# Design review: an antibody Fv against UPF0147 protein Vdis_0933

Target, Vdis_0933 from Thermoprotei: MFLYLIINDCSAKRSFLVVKNMSSRQTPGLSRDETDERIKQALYYLTRVVQDMGIPRNIRRAASEAVRVLMDPNMSPGLKASTVISILDEALADPNMPLFSRVIFWQVISLLEQIKDSV

Starting Fv: VH: QVQLVQSGAEVKKPGSSVKVSCKASGYTFTDLAMNWVRQAPGQGLEYLGIIAIKYNGKNYNEKFKGRVTITADKSTSTAYMELSSLRSEDTAVYYCARDSFSDGTESYPGGVWGQGTMVTVSS VL: DVVMTQSPLSLPVTLGQPASISCRSSQSLVNSYGVTLLYWFQQRPGQSPRRLIYQASKRTSGVPDRFSGSGSGTDFTLKISRVEAEDVGVYYCMQSAYEPYTFGQGTKLEIK

Here is the predicted structure of the unmutated complex.
Amino acid sequence: MFLYLIINDCSAKRSFLVVKNMSSRQTPGLSRDETDERIKQALYYLTRVVQDMGIPRNIRRAASEAVRVLMDPNMSPGLKASTVISILDEALADPNMPLFSRVIFWQVISLLEQIKDSV
Amino acid sequence: QVQLVQSGAEVKKPGSSVKVSCKASGYTFTDLAMNWVRQAPGQGLEYLGIIAIKYNGKNYNEKFKGRVTITADKSTSTAYMELSSLRSEDTAVYYCARDSFSDGTESYPGGVWGQGTMVTVSS
Amino acid sequence: DVVMTQSPLSLPVTLGQPASISCRSSQSLVNSYGVTLLYWFQQRPGQSPRRLIYQASKRTSGVPDRFSGSGSGTDFTLKISRVEAEDVGVYYCMQSAYEPYTFGQGTKLEIK
Repeated sequence: MFLYLIINDCSAKRSFLVVKNMSSRQTPGLSRDETDERIKQALYYLTRVVQDMGIPRNIRRAASEAVRVLMDPNMSPGLKASTVISILDEALADPNMPLFSRVIFWQVISLLEQIKDSV
Repeated sequence: QVQLVQSGAEVKKPGSSVKVSCKASGYTFTDLAMNWVRQAPGQGLEYLGIIAIKYNGKNYNEKFKGRVTITADKSTSTAYMELSSLRSEDTAVYYCARDSFSDGTESYPGGVWGQGTMVTVSS
Repeated sequence: DVVMTQSPLSLPVTLGQPASISCRSSQSLVNSYGVTLLYWFQQRPGQSPRRLIYQASKRTSGVPDRFSGSGSGTDFTLKISRVEAEDVGVYYCMQSAYEPYTFGQGTKLEIK
């Protein structure tokens, strides 16, 4: 519930710092707050894809399923990350996927790889 | 009725691999995650990993780093756990355990358990 | 890994008397949704484990109401109001708030 409310008000500044840190592989395990922030950022990006009717239906469906996984209150963060990466990787295999949505999916995977690697 | 039926007991030599199966019936196999847990003789429970079957999401206990592989075959409603490079300390009963729903649509680990599979690793 | 510490490890109880088992976690088990991801399992001799309690205090369907769970954050308790002969076995707490999921060492309940 409250995590959903947070994604509607997401700030971009903190997201940039988190994304840079994930690309370096120097960080040992993430704190709970750092993990929650990465999930929030992933939700922000994926929700934009879900809402963009210019994006093909199969890509919007993949983003929608990923949002559902990330919103599950009982699924552990590592399992969320692994499951969403799998969903998005499958969608990225579509050669007709628009470049803009492909870049977004790569950004989300990058955020979630840090969660997966830290556990 | 929901059932998880595991493969039979196995005796293995050190350095080999074992693949334990867990055949599910009585529910839609892809709807719920499958966990794997083991119990060495006279010891407590130890978590191995989980598969979210619908989208093939997986997570493993890092203790087993690279030795454990969890898979599922949707066409036979069967989950598998493979443990490689076996050691004598891997002697244990291995359980599959499905998540179960609570009130509402949320699920929680360990609602339904298989009967266990004894794996003995000895020279 | 989150360490789950049970007390006592051995619990002899007279039939009909109450029993209490403590579980302490090294980290808070409350997630960002406010859900406490703490469970109690019972393993009778020669059987697979069975889930008694989820969310620290909610009974799994079919579990008798003499079993109750309580606690929050890091300190949790399983209570049996009146021990019956069928309650003999080992009791485990488990957490799913952090990966890997971890169990307590187990508490062996025996009738004295």

The site centres on the target's D72–S76 loop and its flanking helices. The heavy chain (HC) faces L79, S82, T83 and I87, while the light chain (LC) follows the loop and reaches R32. Antibody residues are labelled HC or LC and numbered sequentially along each chain; unlabelled residues are the target's. All structures and outcomes here come from computation, not experiment.

## CDR-H2 and the helix face

HC G57T is expected to be a weaker binder than the starting Fv. The glycine only grazes L79, S82 and T83, whereas threonine rests against S82 and T83 and hydrogen-bonds to T83. HC K54 gains a salt bridge to E65 and LC V35 meets P73, but the backbone hydrogen bond from HC K58 to S82 disappears. The branched side chain may disturb a close backbone approach worth more than the added contacts.

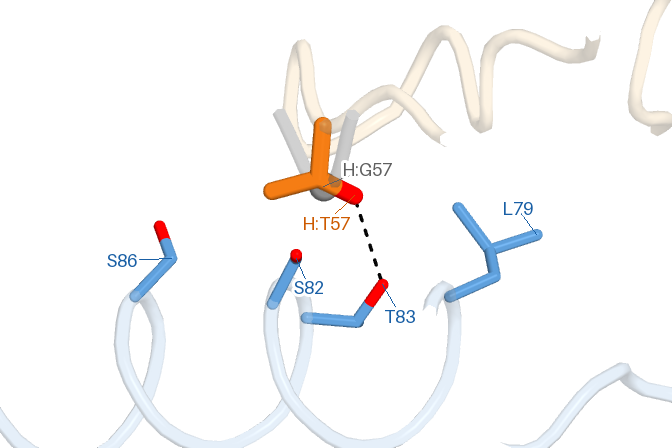
HC G57T beside L79, S82, T83 and S86, with the old side chain gray, the new one orange and target residues blue. Each close-up shows one of several predicted models, with close polar atoms joined by dashes; the description keeps to bonds found in a majority of the models.

## CDR-L1 and the P73 loop

With LC Y33G, predicted affinity falls. The tyrosine lies against M71 and P73 and hydrogen-bonds to K80 and the L70 backbone. Glycine has no side chain to do this, and the model cannot place the mutant reliably.

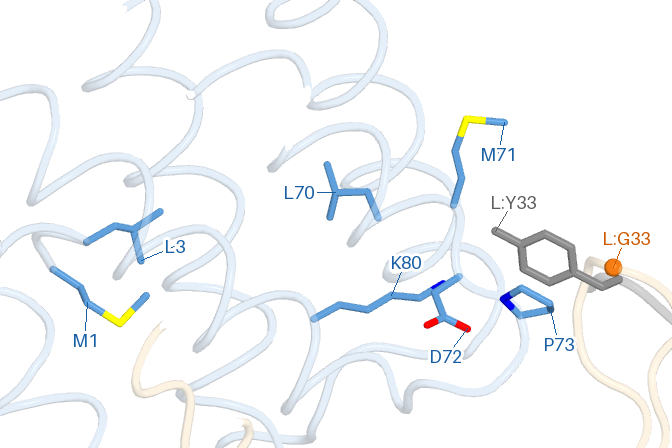
LC Y33G with L70, M71, P73 and K80.

HC E106L with LC S32H/Y33F leaves predicted affinity about level. Leucine settles against P73, which the glutamate only skims, and histidine turns a marginal contact with D36 into packing and a hydrogen bond. Phenylalanine keeps the ring contacts but gives up the hydroxyl's bonds, and LC S28 loses its backbone bond to R32. Gains and losses may cancel, and the starting Fv remains the current lead.

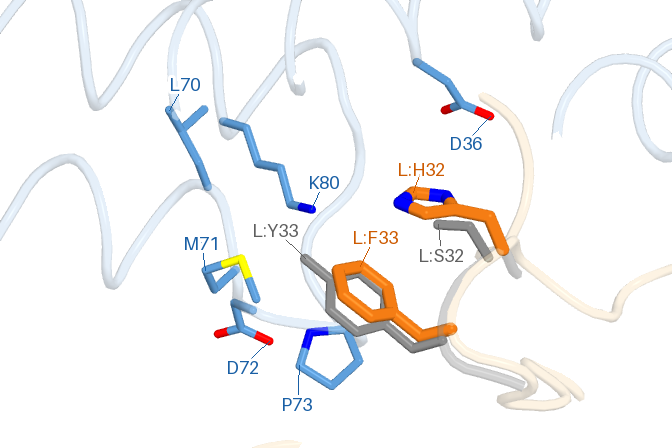
LC S32H/Y33F near D36, M71, P73 and K80, with the old binder laid onto the new pose.

## The centre of the site, P73 to T83

HC G57A with LC Y33W/E99M is far less likely to bind, by the model, and has no dependable pose. LC E99 hydrogen-bonds to S76 and the backbone of G78 and L79, a role methionine is poorly equipped for. The larger alanine and tryptophan could also crowd their sites, so no single substitution can be blamed.

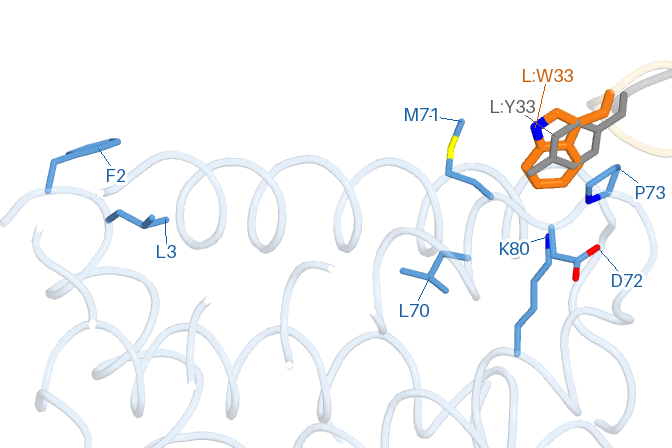
LC Y33W with L70, M71, P73 and K80.

Predicted affinity drops sharply for HC A52G with LC S96D/Y101R. In the current lead, HC A52 contacts L79, LC Y101 lies against S76, and LC S96 brushes that same serine. The mutant's placement is uncertain. Lost packing and new charges beside S76 are both plausible causes, but they cannot be separated.

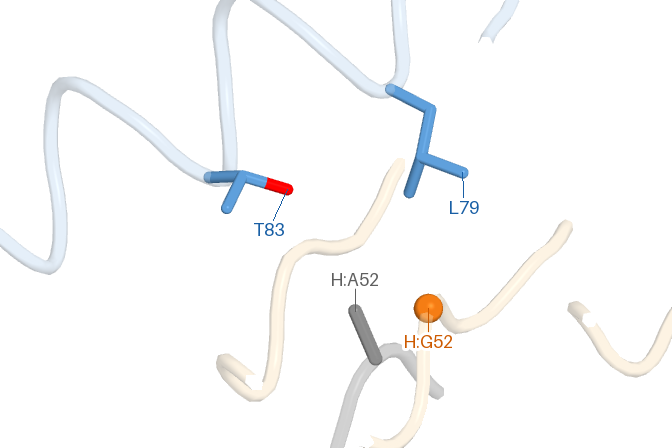
HC A52G beside L79 and T83.

LC E99D is expected to be a stronger binder and becomes the current lead. Aspartate keeps the hydrogen bonds to S76 and the G78 backbone, while giving up glutamate's packing and its bond to the L79 backbone. Meanwhile HC N59 meets L79 and HC E62 meets V119. A carboxylate suits the exposed backbone amides at the start of a helix, and the shorter one may let the heavy chain settle closer.

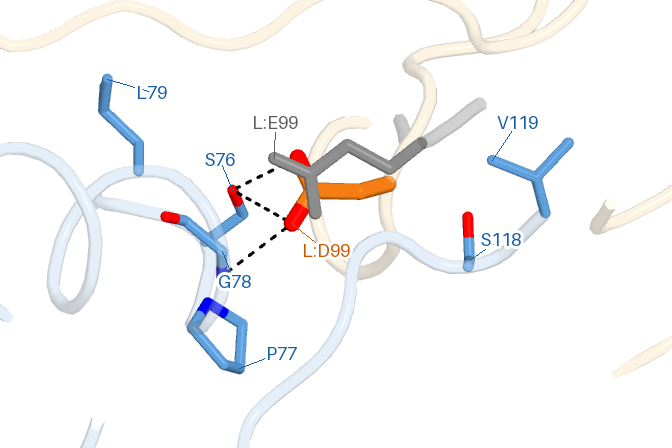
LC E99D among S76, G78, L79 and V119.

## The light chain along L70 to G78

LC L37W makes binding much less likely, by the model. Leucine sits just within reach of P73 and N74, and tryptophan yields no trustworthy complex. The gap is probably too small for an indole ring.

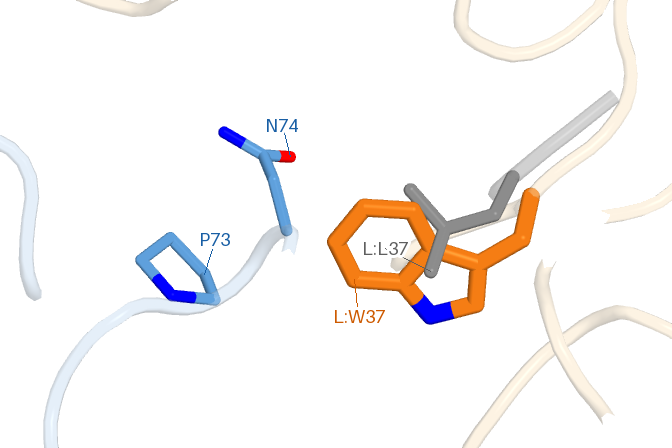
LC L37W near P73 and N74, with the mutant laid onto the earlier design's pose.

LC Y33F alone is predicted to bind about as well as the current lead and is not kept. The ring still covers M71 and P73, although the hydrogen bonds to L70 and K80 go, as does the HC E62 contact with V119. The hydroxyl appears to add little, perhaps because water serves its partners equally well.

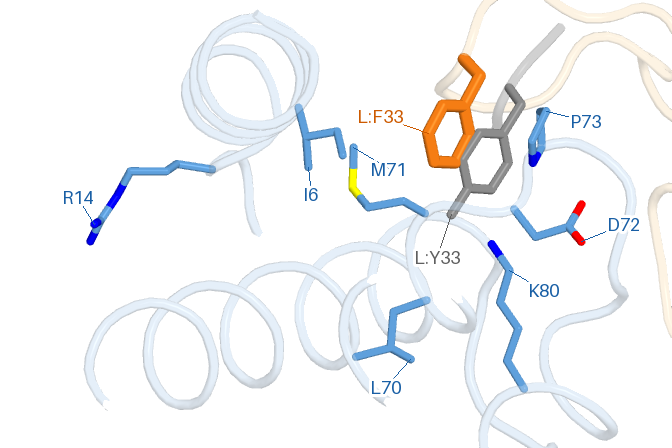
LC Y33F with L70, M71, P73 and K80.

For LC D99L, predicted affinity falls steeply, and no reliable pose emerges. Leucine is close to aspartate in size but cannot reproduce its hydrogen bonds to S76 and G78. This suggests that the position needs polar chemistry, consistent with the earlier mutant carrying methionine there.

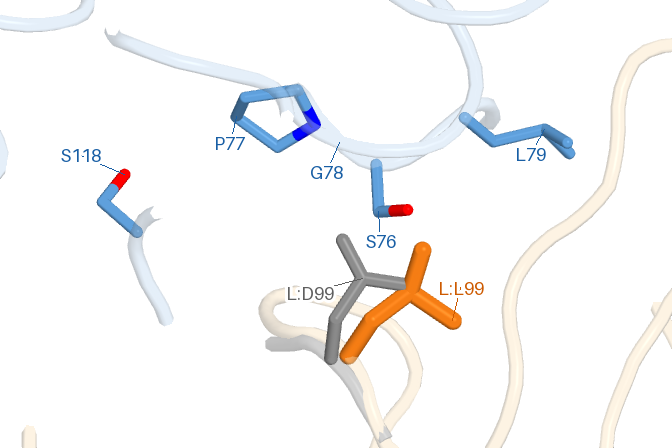
LC D99L beside S76, P77, G78 and L79.

LC Y33K is expected to be a far weaker binder. The ring over M71 and P73 is gone, and the model finds no convincing arrangement. Lysine also brings a positive charge near K80, which may explain why the penalty is larger than with glycine.

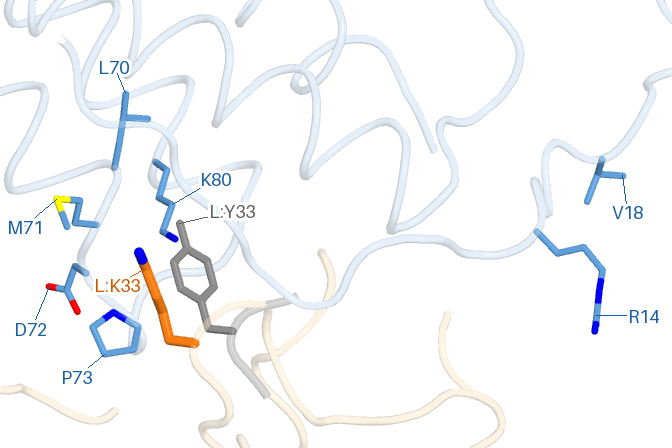
LC Y33K with M71, D72, P73 and K80.

LC Y33L lowers predicted affinity, though less severely. Leucine retains the P73 contact but loses M71 and the hydrogen bonds. Since phenylalanine sheds the same bonds without evident cost, the likely requirement is a flat ring broad enough to span M71 and P73.

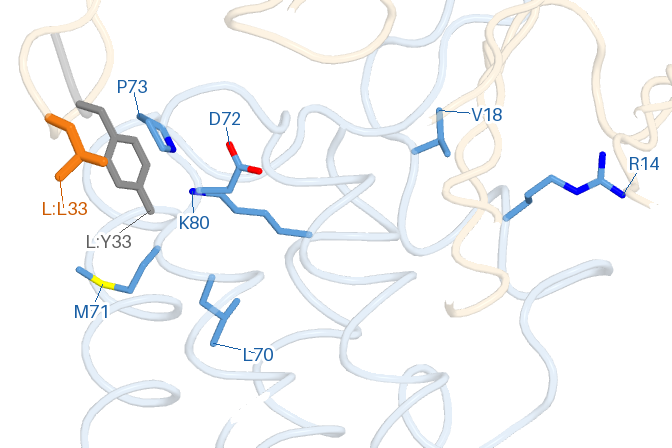
LC Y33L with L70, M71, P73 and K80.

## The CDR loops of both chains

HC G57Y/G104D with LC N31K is much less likely to bind, by the model, which cannot settle on a pose. Tyrosine adds bulk where the glycine approaches the helix, and lysine replaces an asparagine that hydrogen-bonds to the P73 backbone. Either could be responsible, and an indirect effect at HC G104, which has no stable target contact, is also possible.

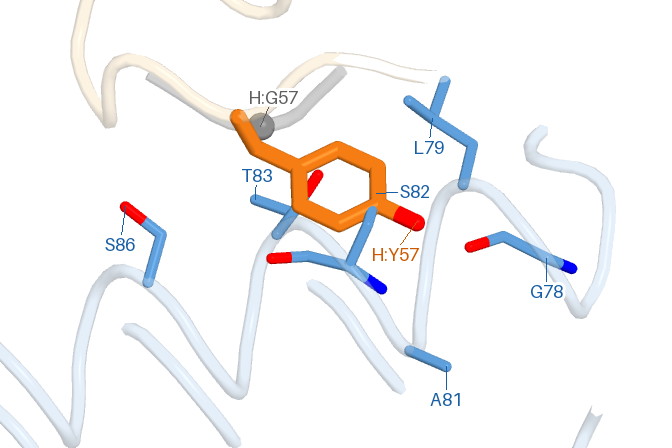
HC G57Y near L79, S82, T83 and S86, with the mutant laid onto the earlier design's pose.

Predicted affinity rises with HC S102E and LC V30L/K58N, and all three join LC E99D in the current lead. LC position 30 keeps its backbone hydrogen bond to R32, and the other two positions make no lasting target contact before or after. Their own contacts therefore do not explain the gain. Elsewhere, LC L37 now rests against N74 and LC Q55 hydrogen-bonds to it, suggesting a small loop adjustment that cannot be assigned to one substitution.

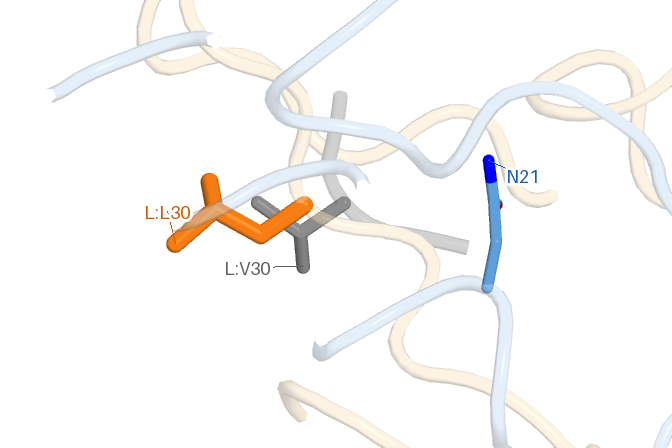
LC V30L with the target's N21.

HC A52V is expected to bind more strongly than the current lead and is carried forward. In this background the alanine only just reaches L79 and T83, while valine fits against both. Its extra methyl groups probably fill a small nonpolar gap on the helix face.

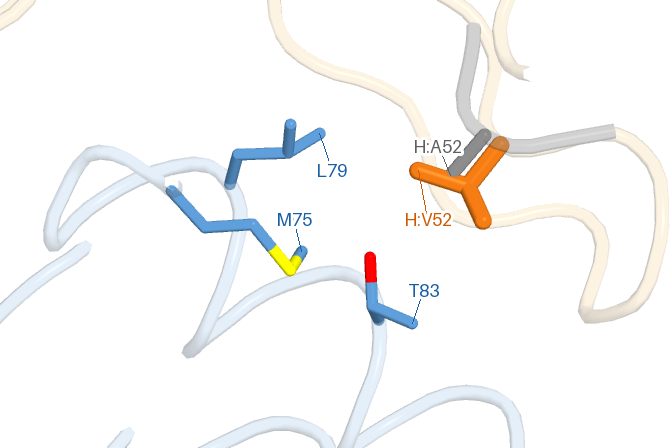
HC A52V beside M75, L79 and T83.

## The whole interface

The best design of the series carries HC A52V/S102E and LC V30L/K58N/E99D. It is expected to be a far stronger binder than the starting Fv, and its interface is modelled with confidence.

Final Fv: VH: QVQLVQSGAEVKKPGSSVKVSCKASGYTFTDLAMNWVRQAPGQGLEYLGIIVIKYNGKNYNEKFKGRVTITADKSTSTAYMELSSLRSEDTAVYYCARDSFEDGTESYPGGVWGQGTMVTVSS VL: DVVMTQSPLSLPVTLGQPASISCRSSQSLLNSYGVTLLYWFQQRPGQSPRRLIYQASNRTSGVPDRFSGSGSGTDFTLKISRVEAEDVGVYYCMQSAYDPYTFGQGTKLEIK

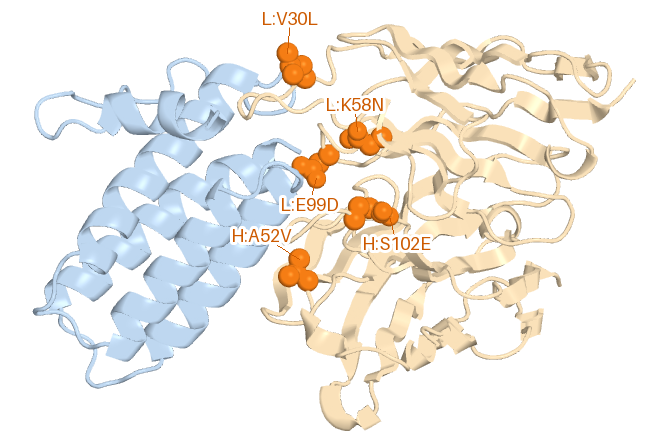
The final complex, with the target pale blue, the Fv pale orange and side chains that differ from the start as orange spheres.

The predictions favor a short carboxylate at LC 99, bonded to S76 and the G78 backbone, and a tyrosine or phenylalanine ring at LC 33 across M71 and P73. At HC 52 they favor a compact hydrophobic side chain, valine over alanine, against L79 and T83. HC I50 and HC Y55 on the helices, LC N31 at P73 and LC Y98 at R32 also carry the modelled interface, though none is varied alone. Added contacts around N74 accompany a predicted gain.

The predictions argue against a hydrophobic residue at LC 99, against glycine, leucine or especially lysine at LC 33, and against a bulky ring at LC 37. They also favor leaving glycine at HC 57, where threonine makes more contact with the target yet lowers predicted affinity.